The binder covers a mixed surface of AcuA, an acetoin utilization protein from Bacilli: several strands flanked by acidic and basic loops, and neighbouring helices bearing aromatic side chains.

Target: MKIVSDPEEVFRHLKYNHFHPDLNRFREAHHQQQTLTQVMETEQAFMALAIVDSQIIGYTIILSPEEEERWIKLDFLKVLGVIEVAPTFRNRSIAKKLLHSIFTQQELEHYIIISLEYCWHWDLKLTNGDPYLYRNMLRKVLESARFVEYKTNDPDIKASEVNFLMARIGKAITSEQVSQFIRLAKYNK

Starting binder: MYDERLDRIERIEDPEERRRAYLDAFSQSPEDAGRILIRLRREGLLKSEEEAERLINDLFAGLTSERAEAQRRVLLREARDHFEGRVPRGSI

Modelled complex:
Amino acid sequence: MKIVSDPEEVFRHLKYNHFHPDLNRFREAHHQQQTLTQVMETEQAFMALAIVDSQIIGYTIILSPEEEERWIKLDFLKVLGVIEVAPTFRNRSIAKKLLHSIFTQQELEHYIIISLEYCWHWDLKLTNGDPYLYRNMLRKVLESARFVEYKTNDPDIKASEVNFLMARIGKAITSEQVSQFIRLAKYNK
Amino acid sequence: MYDERLDRIERIEDPEERRRAYLDAFSQSPEDAGRILIRLRREGLLKSEEEAERLINDLFAGLTSERAEAQRRVLLREARDHFEGRVPRGSI
Repeated sequence: MKIVSDPEEVFRHLKYNHFHPDLNRFREAHHQQQTLTQVMETEQAFMALAIVDSQIIGYTIILSPEEEERWIKLDFLKVLGVIEVAPTFRNRSIAKKLLHSIFTQQELEHYIIISLEYCWHWDLKLTNGDPYLYRNMLRKVLESARFVEYKTNDPDIKASEVNFLMARIGKAITSEQVSQFIRLAKYNK
Repeated sequence: MYDERLDRIERIEDPEERRRAYLDAFSQSPEDAGRILIRLRREGLLKSEEEAERLINDLFAGLTSERAEAQRRVLLREARDHFEGRVPRGSI
């Protein structure tokens, strides 16, 4: 298994390799691959890919907030959009390895990276239908990459008790920037 | 048990029958709506953003709590993001 996060390698693999068909949590795998490739071509995004036998079996992406999201108000915020691993490759710590690889990109240390996690996206088969157990598993993956939970009044997070916000404070972020983020998260101010 | 119903529906070979089974489950369960909409989208069974908006608004009609309003808004945004080719937020 190979993990890549260098932009030139990521673009090469997106061009010449195919997503595993079970990378389909949100849309058909080839359509998701096309969407992610277009984002990498048209905006300042970061990806990591996991590759087995010339097939992409997992990915993560960090990108800018959308214009309508409160997070756009601070230009040092980026969003961990998606982590996805093909189900037949679970229990190999691949999500954790993807996060560790993408954060070797030193430019990301100039940002606070937020993760907005919603329980209706989760494949609860892994935890026999238990969303709290799934949440704890996901939190551990994120914690391994220095994410920490933050309180928020974001109504999307409040739509379910198990939804959560976590963030990774980049090493170049100032205490004032952290204060701005905490205020934006808690109060939308 | 919960995912067993949706997994059984997923195995229906006829796309129109499978779509109807998902929509029937959707109409009965606001708490499962997000999971069912994800299945409809990834299987290509949701025809347009307008159809998704109608289904979501019909399901939440008369549900006026702060939580229900937040749920409806999130589902509408996810439908828009899907049909506009945007990257989903908050997934594994």

The binder's third and fifth helices meet around the target's W120, while its C-terminal tail runs along the strands. All structures and binding effects here come from computation, with no experiment behind them.

Round one combines R42H, R86H and P88Q. Originally, R42 rests on the target's N24 and R25, R86 pairs with its E66 and E68, and P88 sits against its F26 and V82. With these mutations, predicted affinity falls sharply. The complex cannot be modelled reliably, and no single mutation can be blamed.

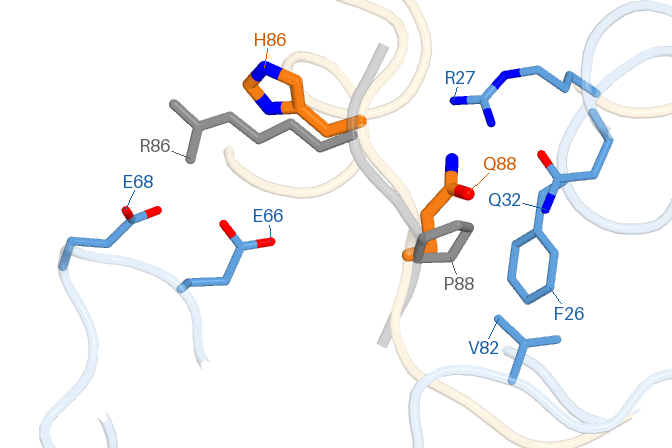
P88Q and R86H near target F26, E66, E68 and V82, with old side chains gray, new ones orange and target residues blue. Each close-up shows one of several predicted models, with close polar atoms joined by dashes; the text goes by what most predictions agree on, which may be fewer bonds.

R89E replaces a tail arginine that forms salt bridges with the target's E66 and E69. The mutant shows diminished binding in the model. The glutamate keeps contact with target V79 but sits near E69, probably turning attraction into repulsion.

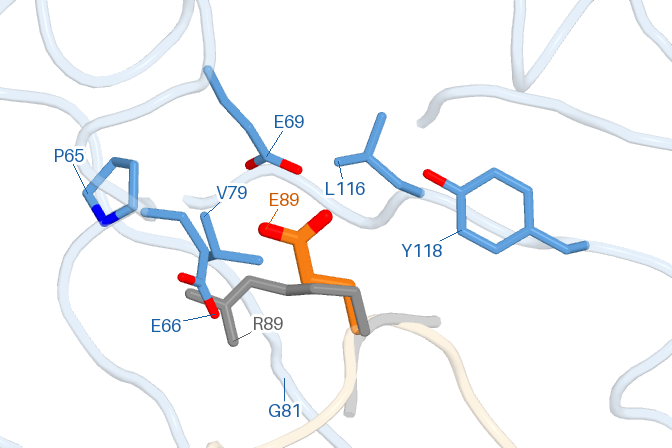
R89E with target E66, E69 and V79.

P88K exchanges the proline lying against target F26 and V82. For binding, this is predicted to be detrimental. Lysine finds no stable partner, suggesting that the compact, nonpolar ring suits this spot and may also hold the tail in shape.

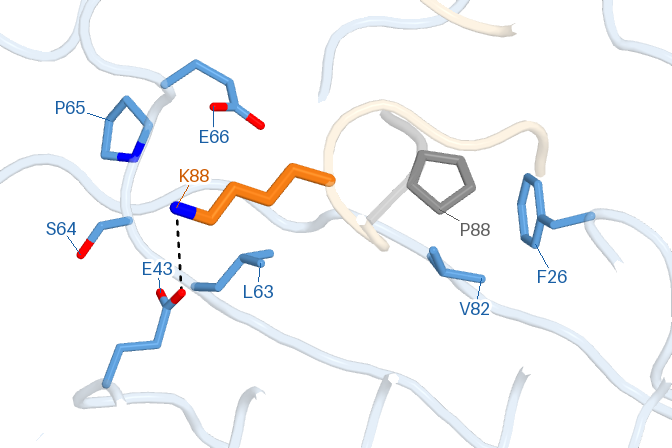
P88K with target F26 and V82.

Next come K47Y, Q71I and I92F. Loop residue K47 has no lasting target contact, Q71 hydrogen-bonds to the backbone of target A159, and terminal I92 touches target I83 and L138. Affinity will probably stay put, so the starting design remains the incumbent. Y47 stays unengaged, while I71 and F92 only graze the target; opposing effects could be cancelling.

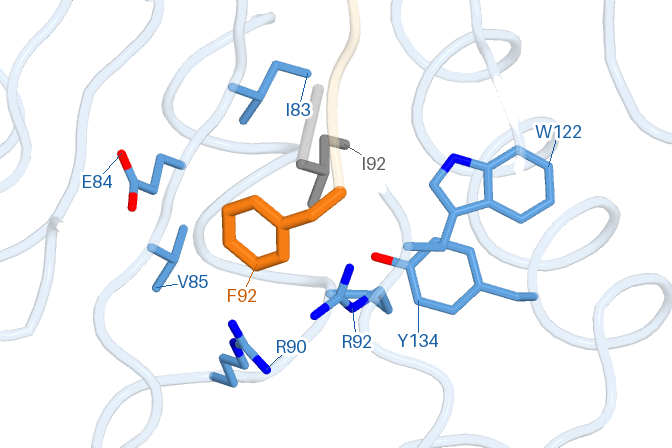
I92F with target I83, E84, R90 and Y134.

Q71M changes that fifth-helix glutamine beside target A159 on its own. Predicted binding is enhanced, and this becomes the incumbent. Methionine gives up the hydrogen bond but lies against both A159 and the target's W120. A long, flexible, nonpolar chain plausibly reaches the indole where the shorter, branched isoleucine does not.

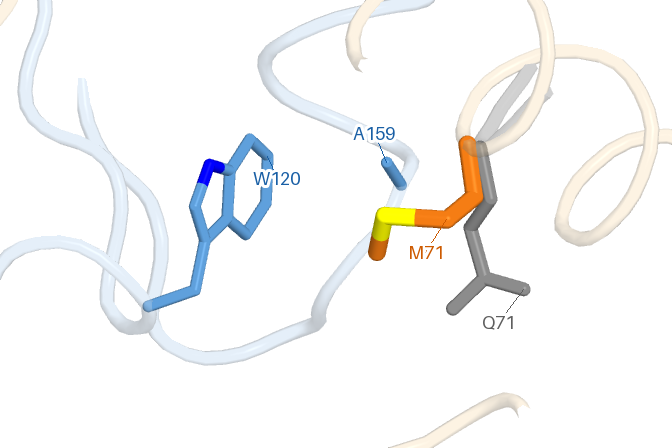
Q71M with target W120 and A159.

H82S shortens a fifth-helix histidine that, in the incumbent, only brushes target F26 and R27. The model finds this strongly detrimental. Serine brushes the same residues, so the contacts do not explain the loss.

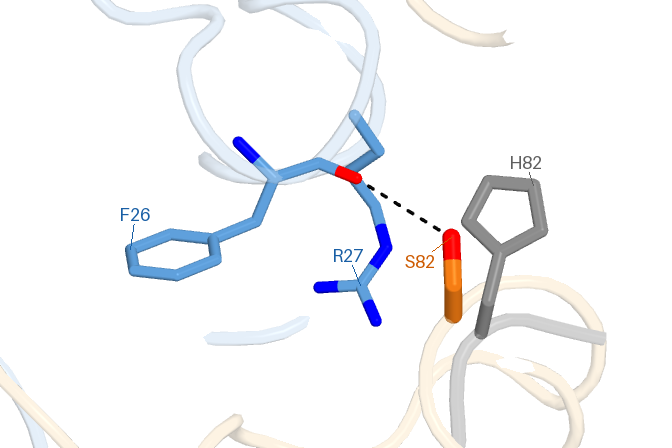
H82S with target F26 and R27.

R67M comes with P88D. The arginine touches target A159 and hydrogen-bonds to the K158 backbone; the proline still meets target F26 and V82. Affinity is expected to decrease. M67 keeps only A159, and D88 only F26. This fits a preference for proline, though either mutation could be responsible.

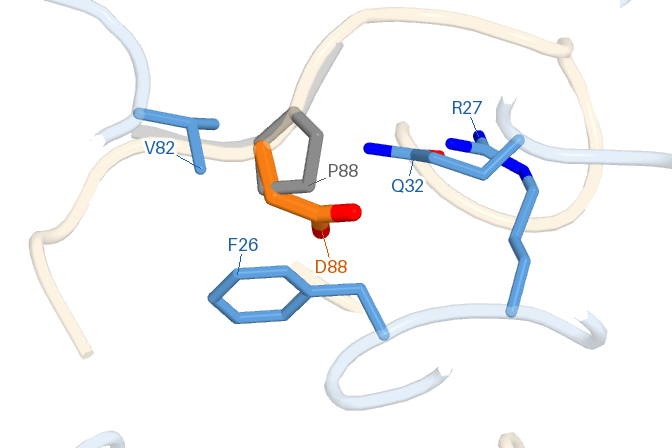
P88D with target F26 and V82.

D3P and G90H alter opposite ends of the binder. D3 skims the target around K125, while G90 hydrogen-bonds backbone to backbone with target G81. The mutant's modelled binding is diminished. P3 rests on K125, and H90 reaches target E69, V79, I114 and L116 but loses the G81 pairing. The added bulk may displace the tail, although the proline could also contribute.

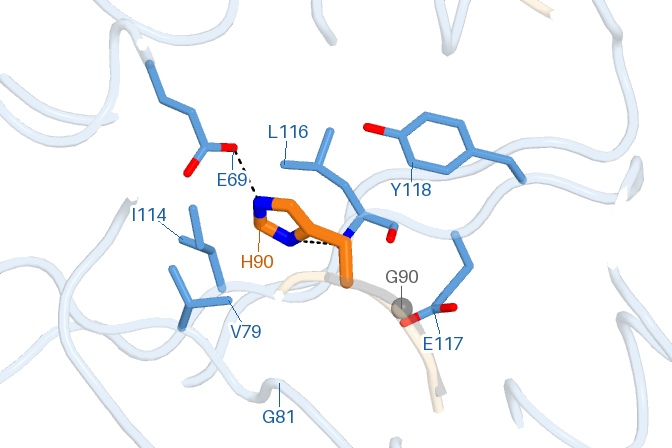
G90H with target E69, V79, G81, I114 and L116.

R67E, A70L and H82Y all fall in the fifth helix. R67 contacts target K158 and A159, A70 sits on target P155 and A159, and H82 lightly touches target F26 and R27. The combination is predicted to be detrimental. L70 adds K158 and Y82 settles more firmly, but E67 lets go of the target. Their separate effects are unresolved.

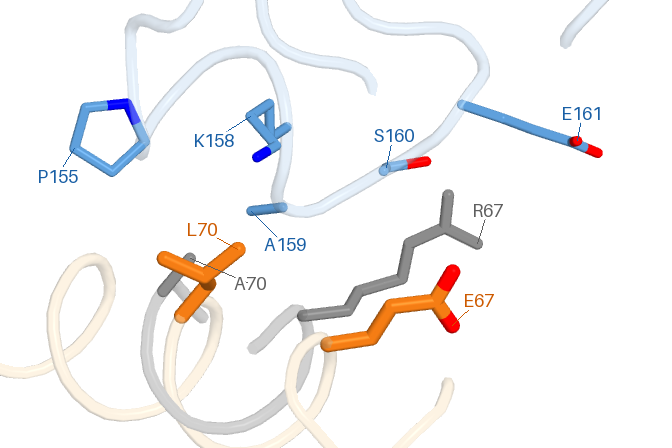
A70L and R67E with target P155, K158 and A159.

R86V replaces the tail arginine paired with target E66 and E68. Affinity will probably decrease. Valine preserves a backbone hydrogen bond to target R27 but loses both salt bridges, which points to the positive charge as the useful feature.

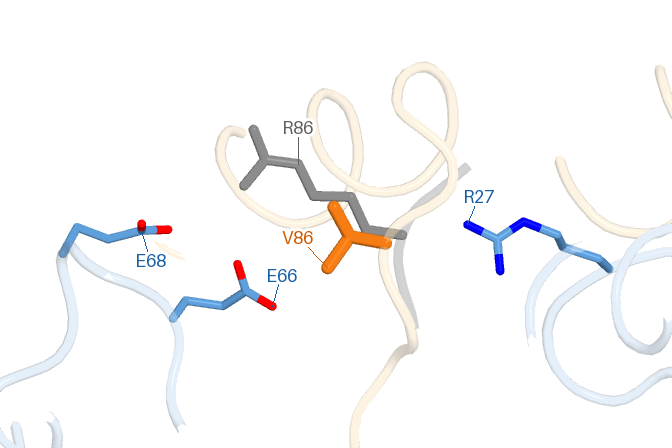
R86V with target R27, E66 and E68.

D3E is paired with E43Q. In the first helix, D3 only skims target L124, K125 and G129; in the third, E43 has no persistent contact. Computed binding is enhanced, and both mutations pass into the incumbent. The longer E3 lies against K125, despite the target's acidic D123 nearby, while Q43 remains unengaged. Extra reach may help, but neither mutation is tested alone.

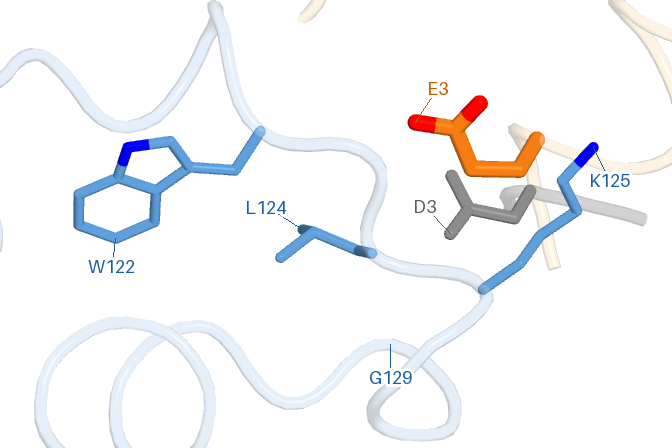
D3E with target L124, K125 and G129.

G90M puts a side chain on the glycine paired with target G81. For predicted binding, it is detrimental. Methionine keeps that pairing and touches target V82, but the binder's neighbouring S91 loses contacts with target I83 and E117. As with histidine, bulk here seems to disturb how the tail lies.

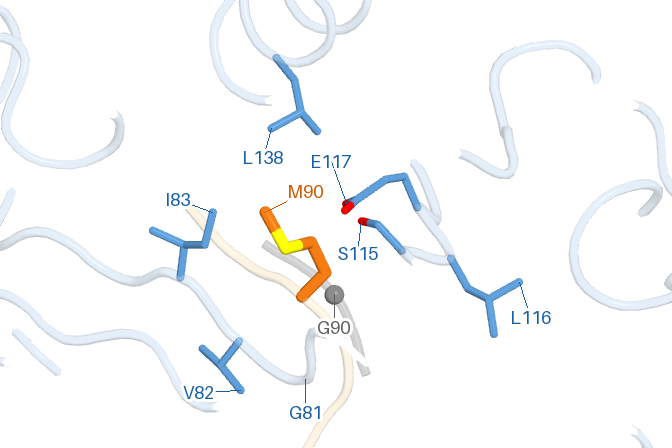
G90M with target G81, V82, I83 and E117.

R35Q, Q43D and R67S follow. R35, in the third helix, lies on target W120 and L124 and hydrogen-bonds to the C119 and W122 backbones. Q43 has no regular partner, and R67 touches target A159. Affinity is expected to drop steeply. Q35 makes several hydrogen bonds but loses L124, S67 scarcely reaches A159, and D43 stays unengaged. Losing the packing of two long arginines is one possible cause.

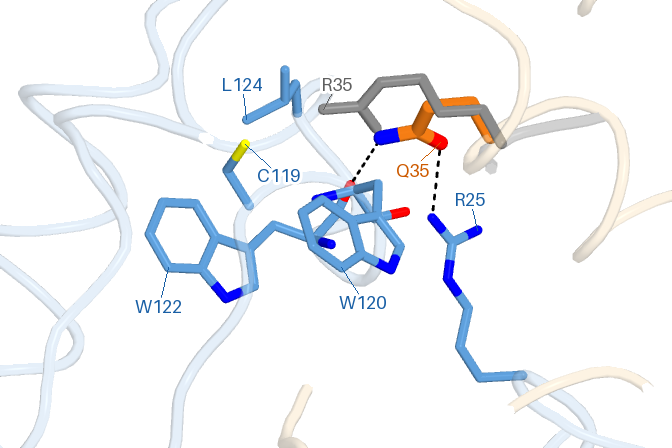
R35Q with target R25, C119, W120, W122 and L124.

D58S, F83Y and I92A arrive together. D58 and F83 make no sustained target contact, while I92 now touches target R25 and E84 and pairs with the I83 backbone. Modelled binding is enhanced, and the incumbent takes all three. A92 keeps that pairing, rests on target R25 and F26, and adds a backbone hydrogen bond to Y134. A small terminal residue may seat better, though S58 and Y83, still off the interface, could act through the fold.

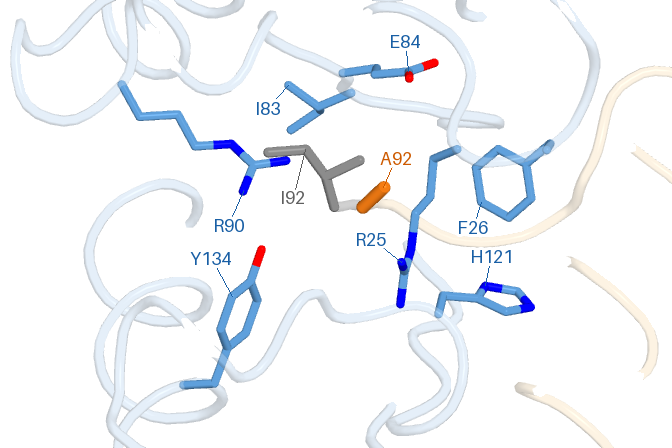
I92A with target R25, F26, I83 and Y134.

D7S removes the first-helix aspartate that forms a salt bridge with target K125. The prediction is that this harms binding. Serine finds no replacement contact, and the binder's E3 also loses its salt bridge to target R25, so D7 probably helps position this helix.

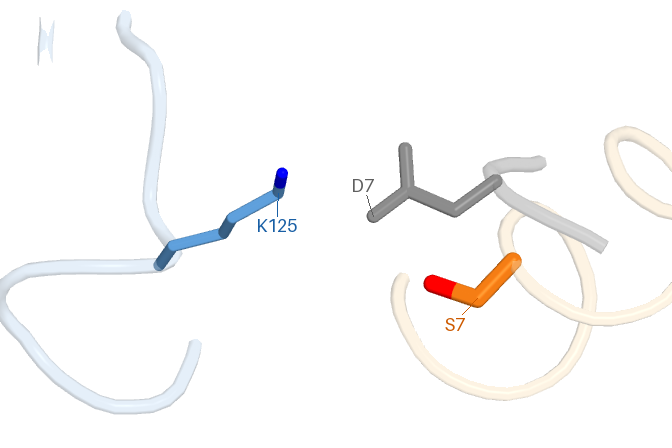
D7S with target K125.

R42V is combined with G90M. R42 hydrogen-bonds to the backbones of target N24 and R25, and G90 pairs with target G81. Affinity will probably decrease sharply. V42 touches target N24, F26 and R27 without those hydrogen bonds; M90 keeps its pairing and meets target F26 and H121. G90M alone already fares worse on an earlier incumbent, and losing the arginine may compound the cost.

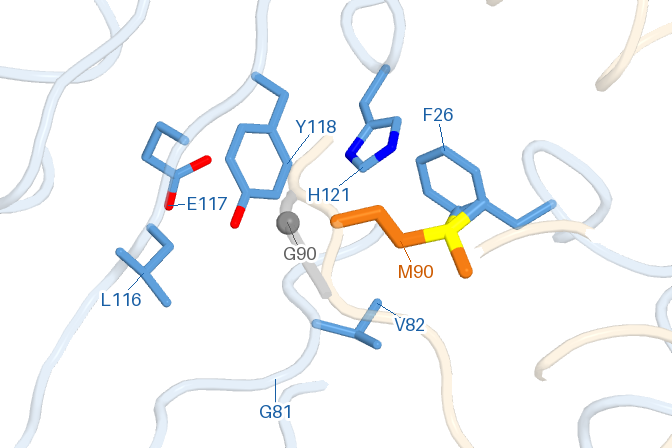
G90M with target F26, G81 and H121.

D81S changes a fifth-helix aspartate whose backbone hydrogen-bonds to target R27. Predicted binding is roughly preserved, and the incumbent stands. Serine makes only glancing contact with R27, suggesting that the acidic side chain contributes little.

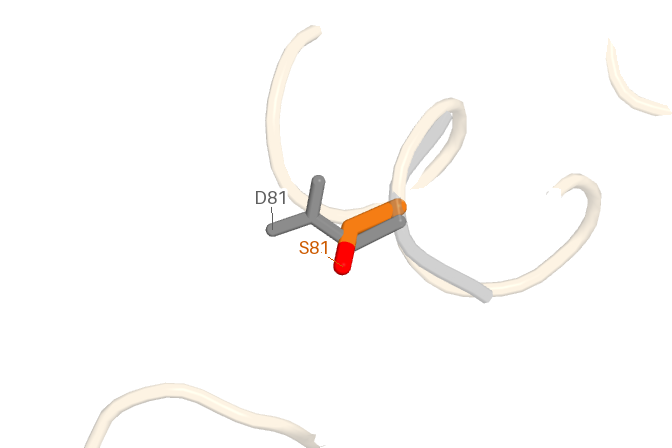
D81S, with no target residue close enough to be drawn.

The best design carries D3E, E43Q, D58S, Q71M, F83Y and I92A. It is predicted to bind far better than the start, with a confidently modelled interface.

Final binder: MYEERLDRIERIEDPEERRRAYLDAFSQSPEDAGRILIRLRRQGLLKSEEEAERLINSLFAGLTSERAEAMRRVLLREARDHYEGRVPRGSA

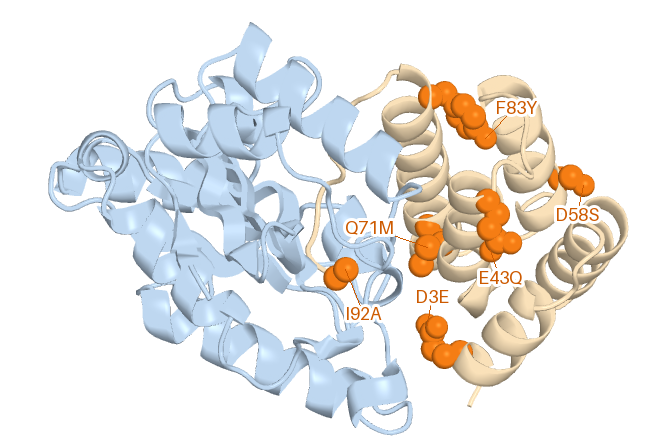
The final complex, with the target pale blue, the binder pale orange and side chains that differ from the start as orange spheres.

The predictions favor a binder whose tail matches the target in both charge and shape: arginines at 86 and 89 for the target's E66, E68 and E69, proline at 88 against its F26 and V82, and glycine at 90 beside its G81. On the helices, they favor methionine at 71 against target W120, aspartate at 7 for target K125, and keeping histidine at 82, for reasons the contacts leave unclear. Glutamate at 3, alanine at 92 and arginines at 35, 42 and 67 have support only from combined mutations. They argue against stripping the tail's positive charges, putting charge at 88 or adding bulk at 90, even when the larger side chain touches more of the target.